Scientist: A lone tryptophan sits on a strand at one edge of this site, on a DUF1330 domain-containing protein from the Bacteroidota/Chlorobiota group.

The target sequence is MIYWTQLIYVREGQEEVFHQFEDVVIPLIETYNGRLLFRIRPTEDSYIGQPIEKPYEVHLVEFDTEQDFIAFSHDESRKQFLPLKEQSVETSILIQGVRL

The starting antibody Fv is VH: QVQLQQSGGGSVKPGGSLKLSCSASGFLIFTNRMSWVRQTPEKRLEWVASMFELESEYYPDTVKGRFTISRDTVKNIVYLQMSSLRSEDTAMYYCVRKLFYLDYWGQGTTVTVSS VL: DVLLTQTPLSLPVSLGEQASISCRSSQSLLLSGGVAYLEWYLQKPGQSPKLLIYKVSKRASGVPDRFSGSGSGTDFTLKISRVEAEDLGIYYCFQNNYGLLTFGGGTKLEIK

Modelled complex:
Amino acid sequence: MIYWTQLIYVREGQEEVFHQFEDVVIPLIETYNGRLLFRIRPTEDSYIGQPIEKPYEVHLVEFDTEQDFIAFSHDESRKQFLPLKEQSVETSILIQGVRL
Amino acid sequence: QVQLQQSGGGSVKPGGSLKLSCSASGFLIFTNRMSWVRQTPEKRLEWVASMFELESEYYPDTVKGRFTISRDTVKNIVYLQMSSLRSEDTAMYYCVRKLFYLDYWGQGTTVTVSS
Amino acid sequence: DVLLTQTPLSLPVSLGEQASISCRSSQSLLLSGGVAYLEWYLQKPGQSPKLLIYKVSKRASGVPDRFSGSGSGTDFTLKISRVEAEDLGIYYCFQNNYGLLTFGGGTKLEIK
Repeated sequence: MIYWTQLIYVREGQEEVFHQFEDVVIPLIETYNGRLLFRIRPTEDSYIGQPIEKPYEVHLVEFDTEQDFIAFSHDESRKQFLPLKEQSVETSILIQGVRL
Repeated sequence: QVQLQQSGGGSVKPGGSLKLSCSASGFLIFTNRMSWVRQTPEKRLEWVASMFELESEYYPDTVKGRFTISRDTVKNIVYLQMSSLRSEDTAMYYCVRKLFYLDYWGQGTTVTVSS
Repeated sequence: DVLLTQTPLSLPVSLGEQASISCRSSQSLLLSGGVAYLEWYLQKPGQSPKLLIYKVSKRASGVPDRFSGSGSGTDFTLKISRVEAEDLGIYYCFQNNYGLLTFGGGTKLEIK
């Protein structure tokens, strides 16, 4: 099992474009032996700590193998919609981990 | 701290090839947005390649098909493979990290393409 | 494709004088949330570029308040209220909408 935590920073006013991207790519996770375990949009009230800026969304994703994740990342449907990601996503922070 | 150490530049004839290297310390290139930006002799900054999240690659039309960005996640190195080089590719090449902005730049590597 | 046009290309100044640099975008950089994503970088002699301003008007950490950015839509300005010797170098505006990184042509700030 391999785990990805993604902190996603969306450009102000581009949230609907980002959701369009998510509508395409999130369902693909399961076709590559992955699972979206956790997805949250932190609110101002729920964001207690700094020093990093509050992300727009936080994802926790599990894949059976690194090869499954790599195959997901190269999916042709996902590549077709990357313009929506680059229009809407300011940046993201990716953290790879394993369950101890 | 974060450092980007570049190597691999030099002089080549038109039509030649070079591979630039950028070794990162203080962060993992695998999980970061990395770009190559060149500075021409006229001091113009020109973007030439990016590798972003989930191995997405981006190129301007000026180099598409001739330049390839790649990486070695074990050695923590990002590469720029340049082929079919032209005189207008003569520049100082920087590898650059983008988190919220272009926050870390390598020291630069000179590429000269001339007869 | 977004083109960024900087003027002037060369800006000779005396120390202590105000400097003003213009950046014009071929397309509006203003997003529906009312925020534009334009950055300014300074490259001092012998150094790599360093961030001065992001999101049009926000100073990066450690940037003196004599630097200010303004504008919206297609027209942006960087001002230096009192030029100091350490401010000499080449200034670039920058945008990265849609994963395409675009720099202005550069403005060299130099002593008269």

Colleague: Every structure and binding change here is a model's prediction rather than an observation. Numbering runs sequentially along each chain. Antibody residues are marked heavy or light, and all others belong to the target.

Scientist: What does the first trial do, with heavy Phe52 to Tyr, heavy Phe100 to Thr and light Gly99 to Tyr?

Colleague: Predicted affinity is far lower. Heavy Phe52 lay against Glu86, light Gly99 grazed it, and heavy Phe100, in CDR-H3, covered Tyr9 and Thr91. The variant cannot be placed reliably, so crowding and lost aromatic packing are only guesses.

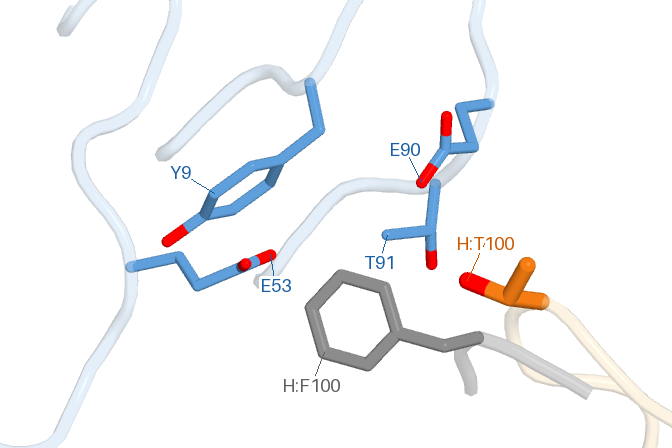
Heavy Phe100 to Thr near Tyr9 and Thr91, with old side chains gray, new ones orange and target residues blue. Each close-up shows one of several predicted models, with close polar atoms joined by dashes; the text follows the consensus of the predictions, so the two can differ.

Scientist: How about heavy Leu54 to Tyr and light Tyr37 to Asp?

Colleague: They lower predicted affinity. In CDR-H2, tyrosine adds Ser73 and Leu82 to leucine's contacts with Phe69 and Arg78. But light Asp37, in CDR-L1, gives up packing on Arg11 and Glu90 and a hydrogen bond to Glu12's backbone, and Glu90 probably repels it.

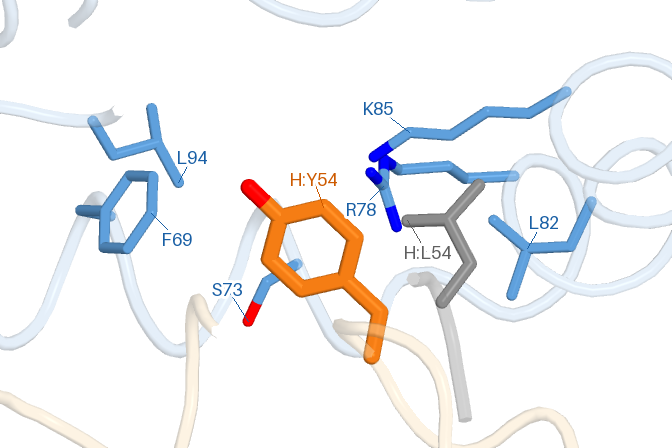
Heavy Leu54 to Tyr among Phe69, Ser73, Arg78 and Leu82.

Scientist: And heavy Phe30 to Tyr, Leu54 to His and Leu99 to Tyr?

Colleague: Predicted affinity comes out lower. Heavy Tyr30, in CDR-H1, keeps Trp4 and adds hydrogen bonds to Glu66 and Gln96, heavy Tyr99 reaches Ile93, and heavy His54 trades Arg78 for Trp4. These contacts don't explain the loss.

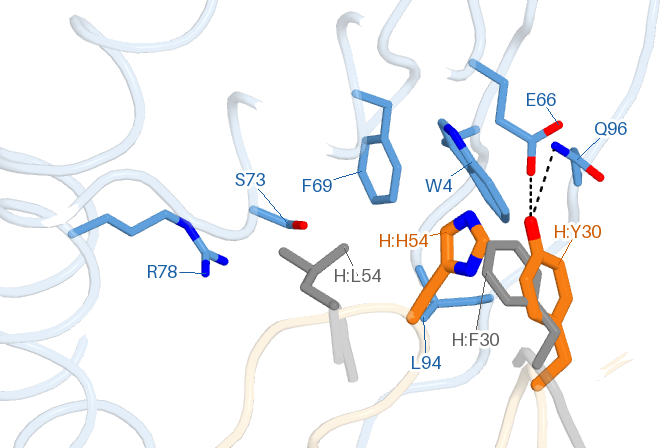
Heavy Leu54 to His and Phe30 to Tyr near Trp4, Phe69 and Gln96.

Scientist: What of heavy Phe30 to Ile, heavy Tyr58 to Trp and light Ser32 to Thr?

Colleague: That trial has lower predicted affinity. Heavy Ile30 leaves Trp4, heavy Trp58 touches Pro83 and Glu86 but lacks tyrosine's hydrogen bond to Glu86, and light Thr32 loses the bond to Gly13's backbone. Any could matter.

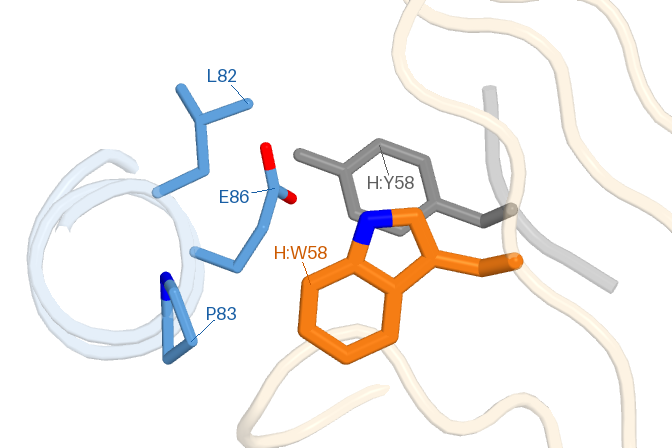
Heavy Tyr58 to Trp beside Pro83 and Glu86.

Scientist: Suppose we take heavy Phe52 to Asp, heavy Leu54 to Ser and light Tyr98 to Arg?

Colleague: Predicted affinity is far higher, making this the current lead. Heavy Asp52 trades packing on Glu86 for a salt bridge with Lys85, despite Glu86's nearby negative charge. Heavy Ser54 hydrogen-bonds to Arg78. Light Arg98, in CDR-L3, loses a backbone bond to Glu86 but packs against it and bonds to Gln87. Matching this helix's charges may help, though no swap is isolated.

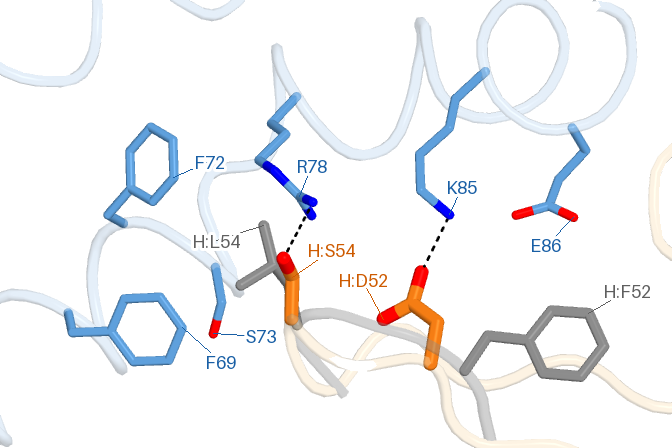
Heavy Leu54 to Ser and Phe52 to Asp near Arg78, Lys85 and Glu86.

Scientist: From there, heavy Glu55 to Val, heavy Lys98 to Arg and light Arg98 to Tyr?

Colleague: Much lower affinity is predicted. Heavy Val55 touches His74 without glutamate's hydrogen bond, and heavy Arg98 loses lysine's bond to Glu90's backbone despite keeping the charge. Light Tyr98 preserves arginine's contacts, so the heavy swaps look more suspect.

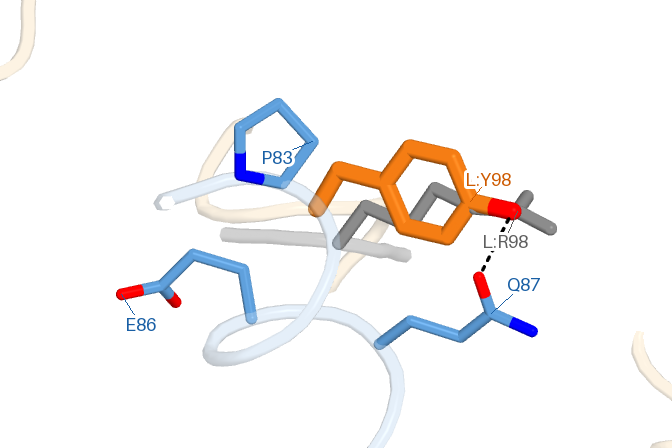
Light Arg98 to Tyr beside Glu86 and Gln87.

Scientist: What about heavy Ser54 to Trp, heavy Ser56 to Asp and light Arg98 to Gln?

Colleague: Predicted affinity is about unchanged, so the current lead stays. Heavy Trp54 exchanges the Arg78 bond for packing on Gln6, Phe69, Phe72 and Leu94. Heavy Asp56 forms salt bridges with Arg78 and Lys85, where serine bonded to Arg78. Light Gln98 retains only Gln87 packing. Gains and losses may cancel.

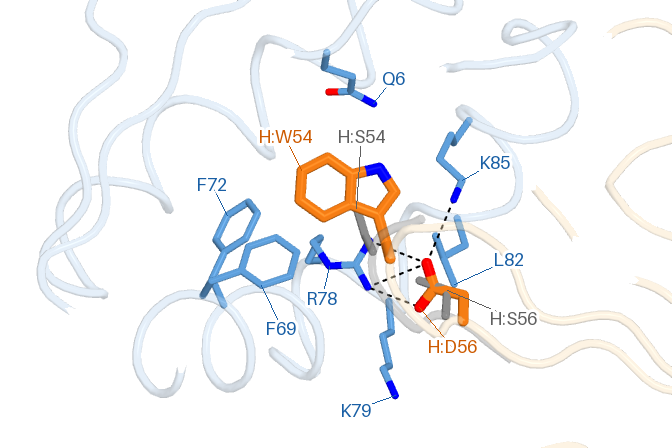
Heavy Ser54 to Trp and Ser56 to Asp near Phe69, Arg78 and Lys85.

Scientist: And heavy Glu53 to Tyr, heavy Phe100 to Met and light Tyr37 to Phe?

Colleague: These give far lower predicted affinity. No dependable complex emerges, but heavy Glu53's bond to Ser92, heavy Phe100's ring against Tyr9 and light Tyr37's bond to Glu12 are all at stake.

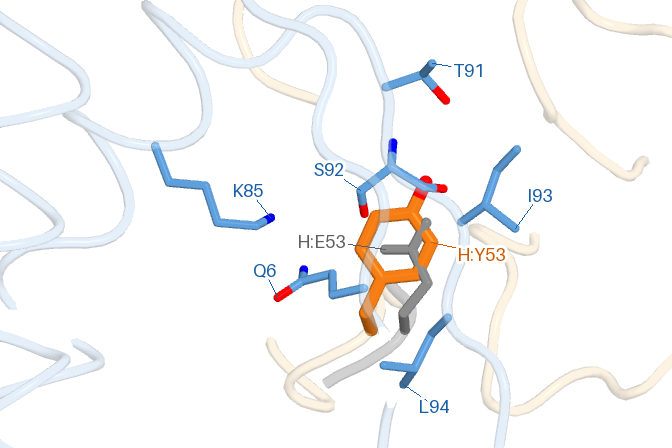
Heavy Glu53 to Tyr near Lys85, Ser92 and Leu94.

Scientist: How do heavy Ser54 to Leu and Leu99 to His fare?

Colleague: Predicted affinity is higher, and both join the current lead. The restored heavy Leu54 packs against Phe69 and Arg78 instead of hydrogen-bonding, which plausibly suits that partly greasy patch. Heavy His99 keeps leucine's Ile93 packing and backbone bond to Thr91, while heavy Glu53 regains a salt bridge with Lys85.

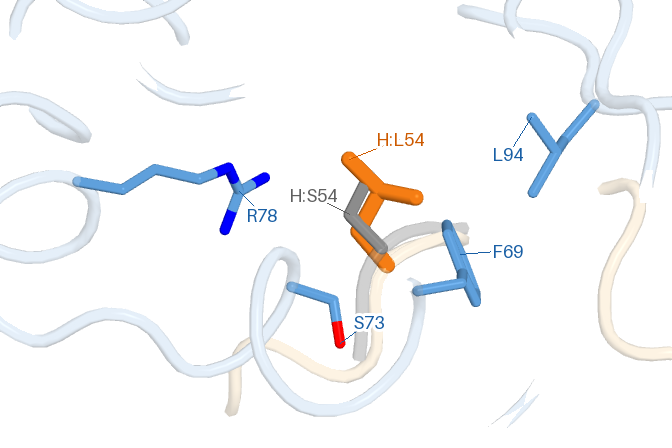
Heavy Ser54 to Leu beside Phe69 and Arg78.

Scientist: Then heavy Glu55 to Gly, light Gly34 to Ser and light Leu101 to Lys?

Colleague: Predicted affinity ends up much lower. Previously idle positions engage, with light Ser34 bonding to Glu12 and light Lys101 pairing with Glu86. Heavy Gly55 abandons His74, however, and may loosen its loop.

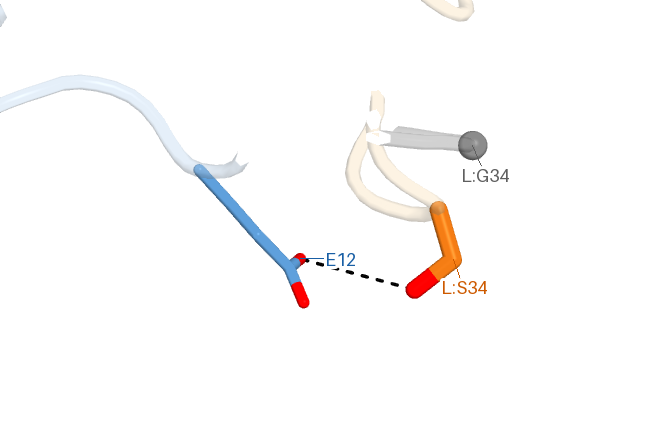
Light Gly34 to Ser beside Glu12.

Scientist: What if light Gly34 to Ser comes with light Asn97 to Val?

Colleague: The pair lowers predicted affinity. Neither original residue had a steady contact. Light Ser34 now brushes Glu12 and light Val97 meets Arg11, but packing on Trp4, Glu90 and Gln87 is lost elsewhere, suggesting a small shift in fit.

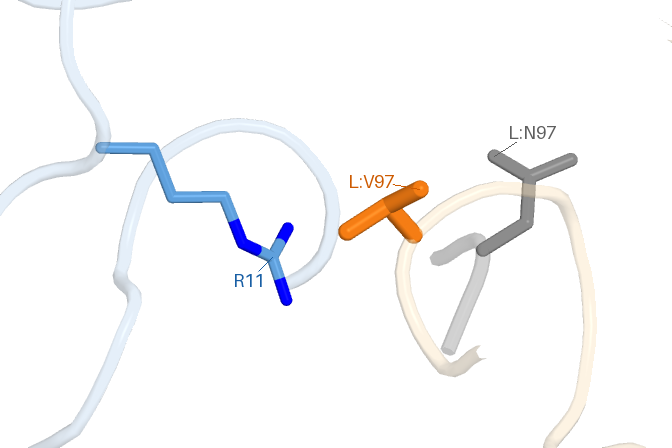
Light Asn97 to Val beside Arg11.

Scientist: And heavy Thr31 to Ala, heavy Tyr58 to Asp and light Tyr37 to Gly?

Colleague: Far lower affinity is predicted. Heavy Thr31 bonded to Leu94's backbone, and the tyrosines covered Glu86, Arg11 and Glu90. The variant's placement is uncertain, but it removes both rings and could set an acid against Glu86.

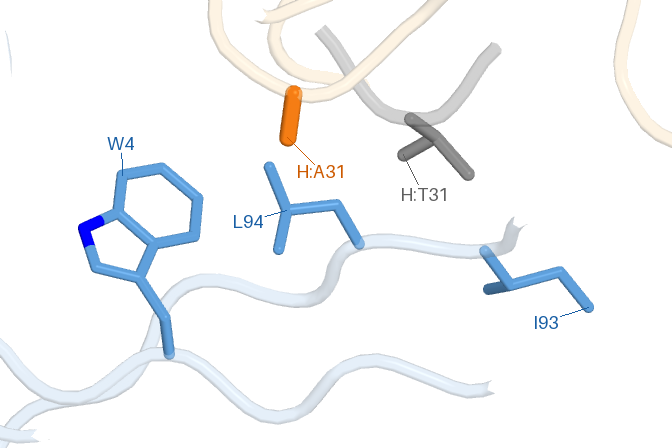
Heavy Thr31 to Ala near Ile93 and Leu94.

Scientist: What happens with heavy Phe30 to Lys, heavy Thr31 to Ile and light Gly34 to Ser?

Colleague: Predicted affinity is lower. Heavy Lys30 keeps Trp4 and gains a salt bridge with Glu66, while light Ser34 finds no partner. Heavy Ile31 packs against Trp4 and Leu94 but loses threonine's bonds to the strand backbone, a plausible cost.

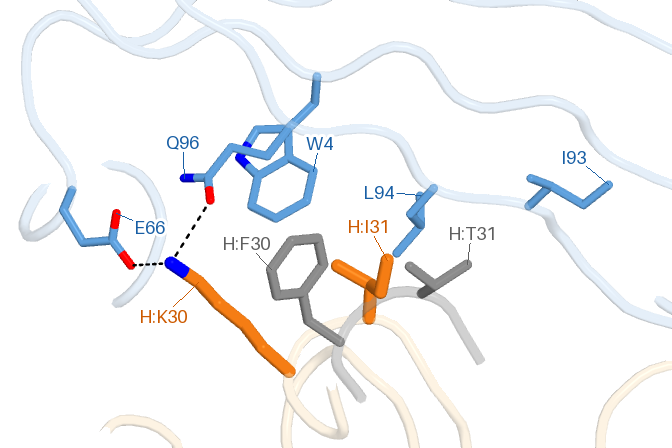
Heavy Phe30 to Lys and Thr31 to Ile near Trp4, Glu66 and Leu94.

Scientist: How about heavy Glu55 to His, heavy Phe100 to Val and light Arg98 to Lys?

Colleague: They leave predicted affinity far lower. Heavy His55 touches Phe69 and bonds to His74 through its backbone, and light Lys98 touches Pro83 but loses the Gln87 bond. Heavy Val100 reaches only Thr91, where phenylalanine also spanned Tyr9, Glu53 and Glu90, so it seems too small.

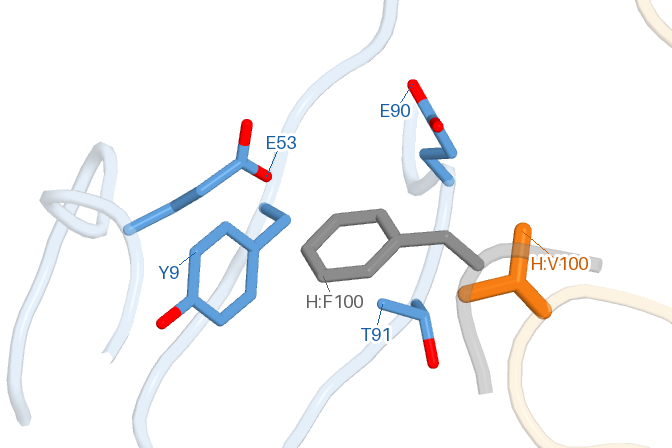
Heavy Phe100 to Val among Tyr9, Glu53, Glu90 and Thr91.

Scientist: And heavy Glu53 to Lys, light Tyr37 to Leu and light Arg98 to Ile?

Colleague: Predicted affinity is much lower, with no trustworthy binding geometry. Heavy Glu53 bonded to Gln6 and Ser92 and paired with Lys85, which could repel a lysine. The light swaps also remove polar groups facing Glu12 and Gln87.

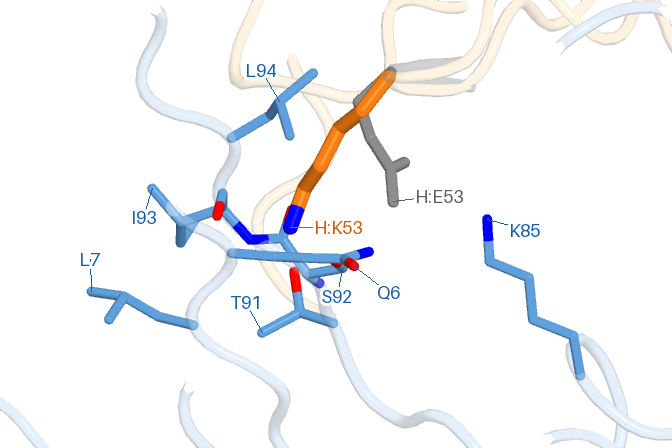
Heavy Glu53 to Lys near Gln6, Lys85 and Ser92.

Scientist: What about heavy Asn32 to Asp and Leu54 to Trp?

Colleague: That combination has far lower predicted affinity. Heavy Asp32 skims Ile93, where asparagine had no steady contact. Heavy Trp54 spreads beyond leucine's patch to Gln6, Phe72, Ser73 and Leu94, yet the salt bridge from heavy Glu53 and backbone bond from heavy His99 disappear. Tryptophan appeared in an earlier neutral trial, so bulk alone may not explain this.

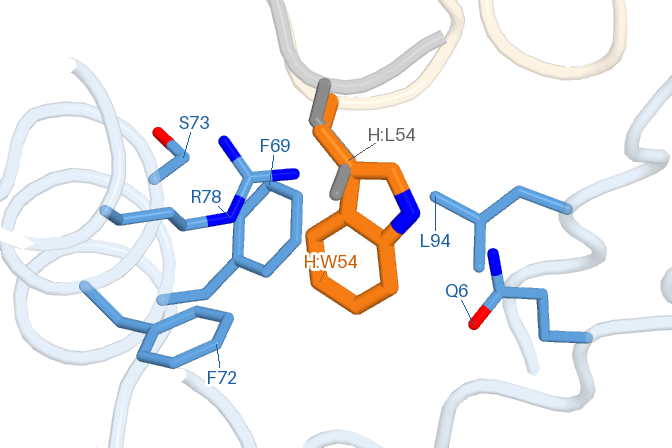
Heavy Leu54 to Trp among Gln6, Phe69, Phe72 and Arg78.

Scientist: And heavy Tyr58 to Leu with light Asn96 to Asp?

Colleague: Lower affinity is predicted. Light Asp96 exchanges a backbone bond to Arg11 for a salt bridge, while heavy Leu58 touches Glu86 without a hydrogen bond. Bonds to the Leu94 and Glu90 backbones also vanish, perhaps outweighing the new charge pair.

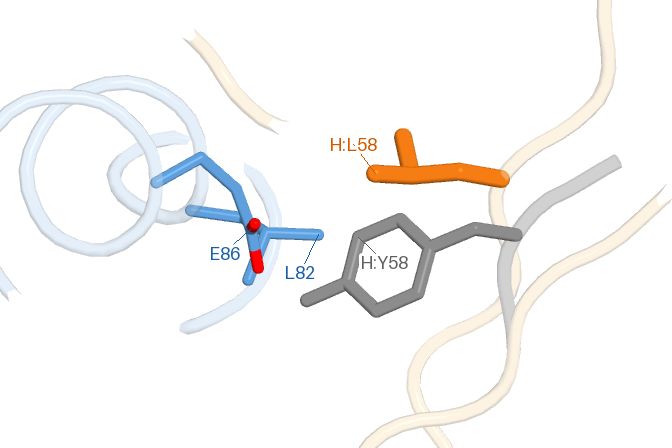
Heavy Tyr58 to Leu near Leu82 and Glu86.

Scientist: Which design is best overall?

Colleague: The one carrying heavy Phe52 to Asp, heavy Leu99 to His and light Tyr98 to Arg. Its predicted affinity is far higher than the start's, with a confidently modelled interface.

Its sequence is VH: QVQLQQSGGGSVKPGGSLKLSCSASGFLIFTNRMSWVRQTPEKRLEWVASMDELESEYYPDTVKGRFTISRDTVKNIVYLQMSSLRSEDTAMYYCVRKHFYLDYWGQGTTVTVSS VL: DVLLTQTPLSLPVSLGEQASISCRSSQSLLLSGGVAYLEWYLQKPGQSPKLLIYKVSKRASGVPDRFSGSGSGTDFTLKISRVEAEDLGIYYCFQNNRGLLTFGGGTKLEIK

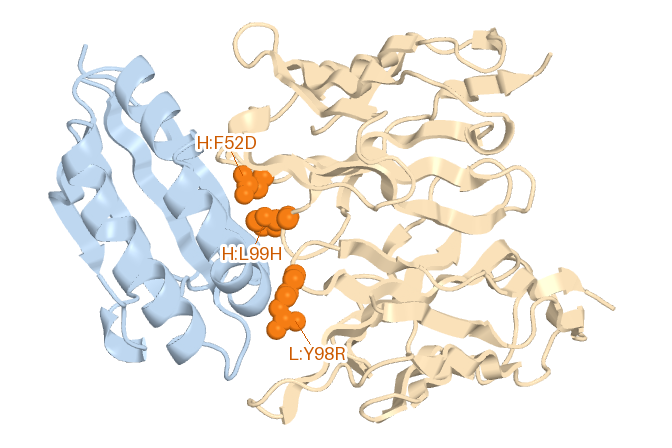
The final complex, with target pale blue, antibody pale orange and changed side chains as orange spheres.

Scientist: So what does this target want?

Colleague: Along the helices, the predictions favor acids at heavy 52 and 53 for Lys85, leucine at heavy 54 for Phe69, and hydrogen bonds from heavy Glu55 to His74, heavy Tyr58 to Glu86 and light Arg98 to Gln87. Along the strands, they favor bonds from heavy Thr31, Lys98 and His99, with rings at heavy 30 for Trp4, heavy 100 for Tyr9 and light 37 for Arg11 and Glu90.

Since swaps came in groups, single preferences remain inferences. The predictions argue against shrinking those rings, reversing heavy Glu53's charge, putting an acid at light 37, or buying new contacts at the expense of hydrogen bonds to the target's backbone.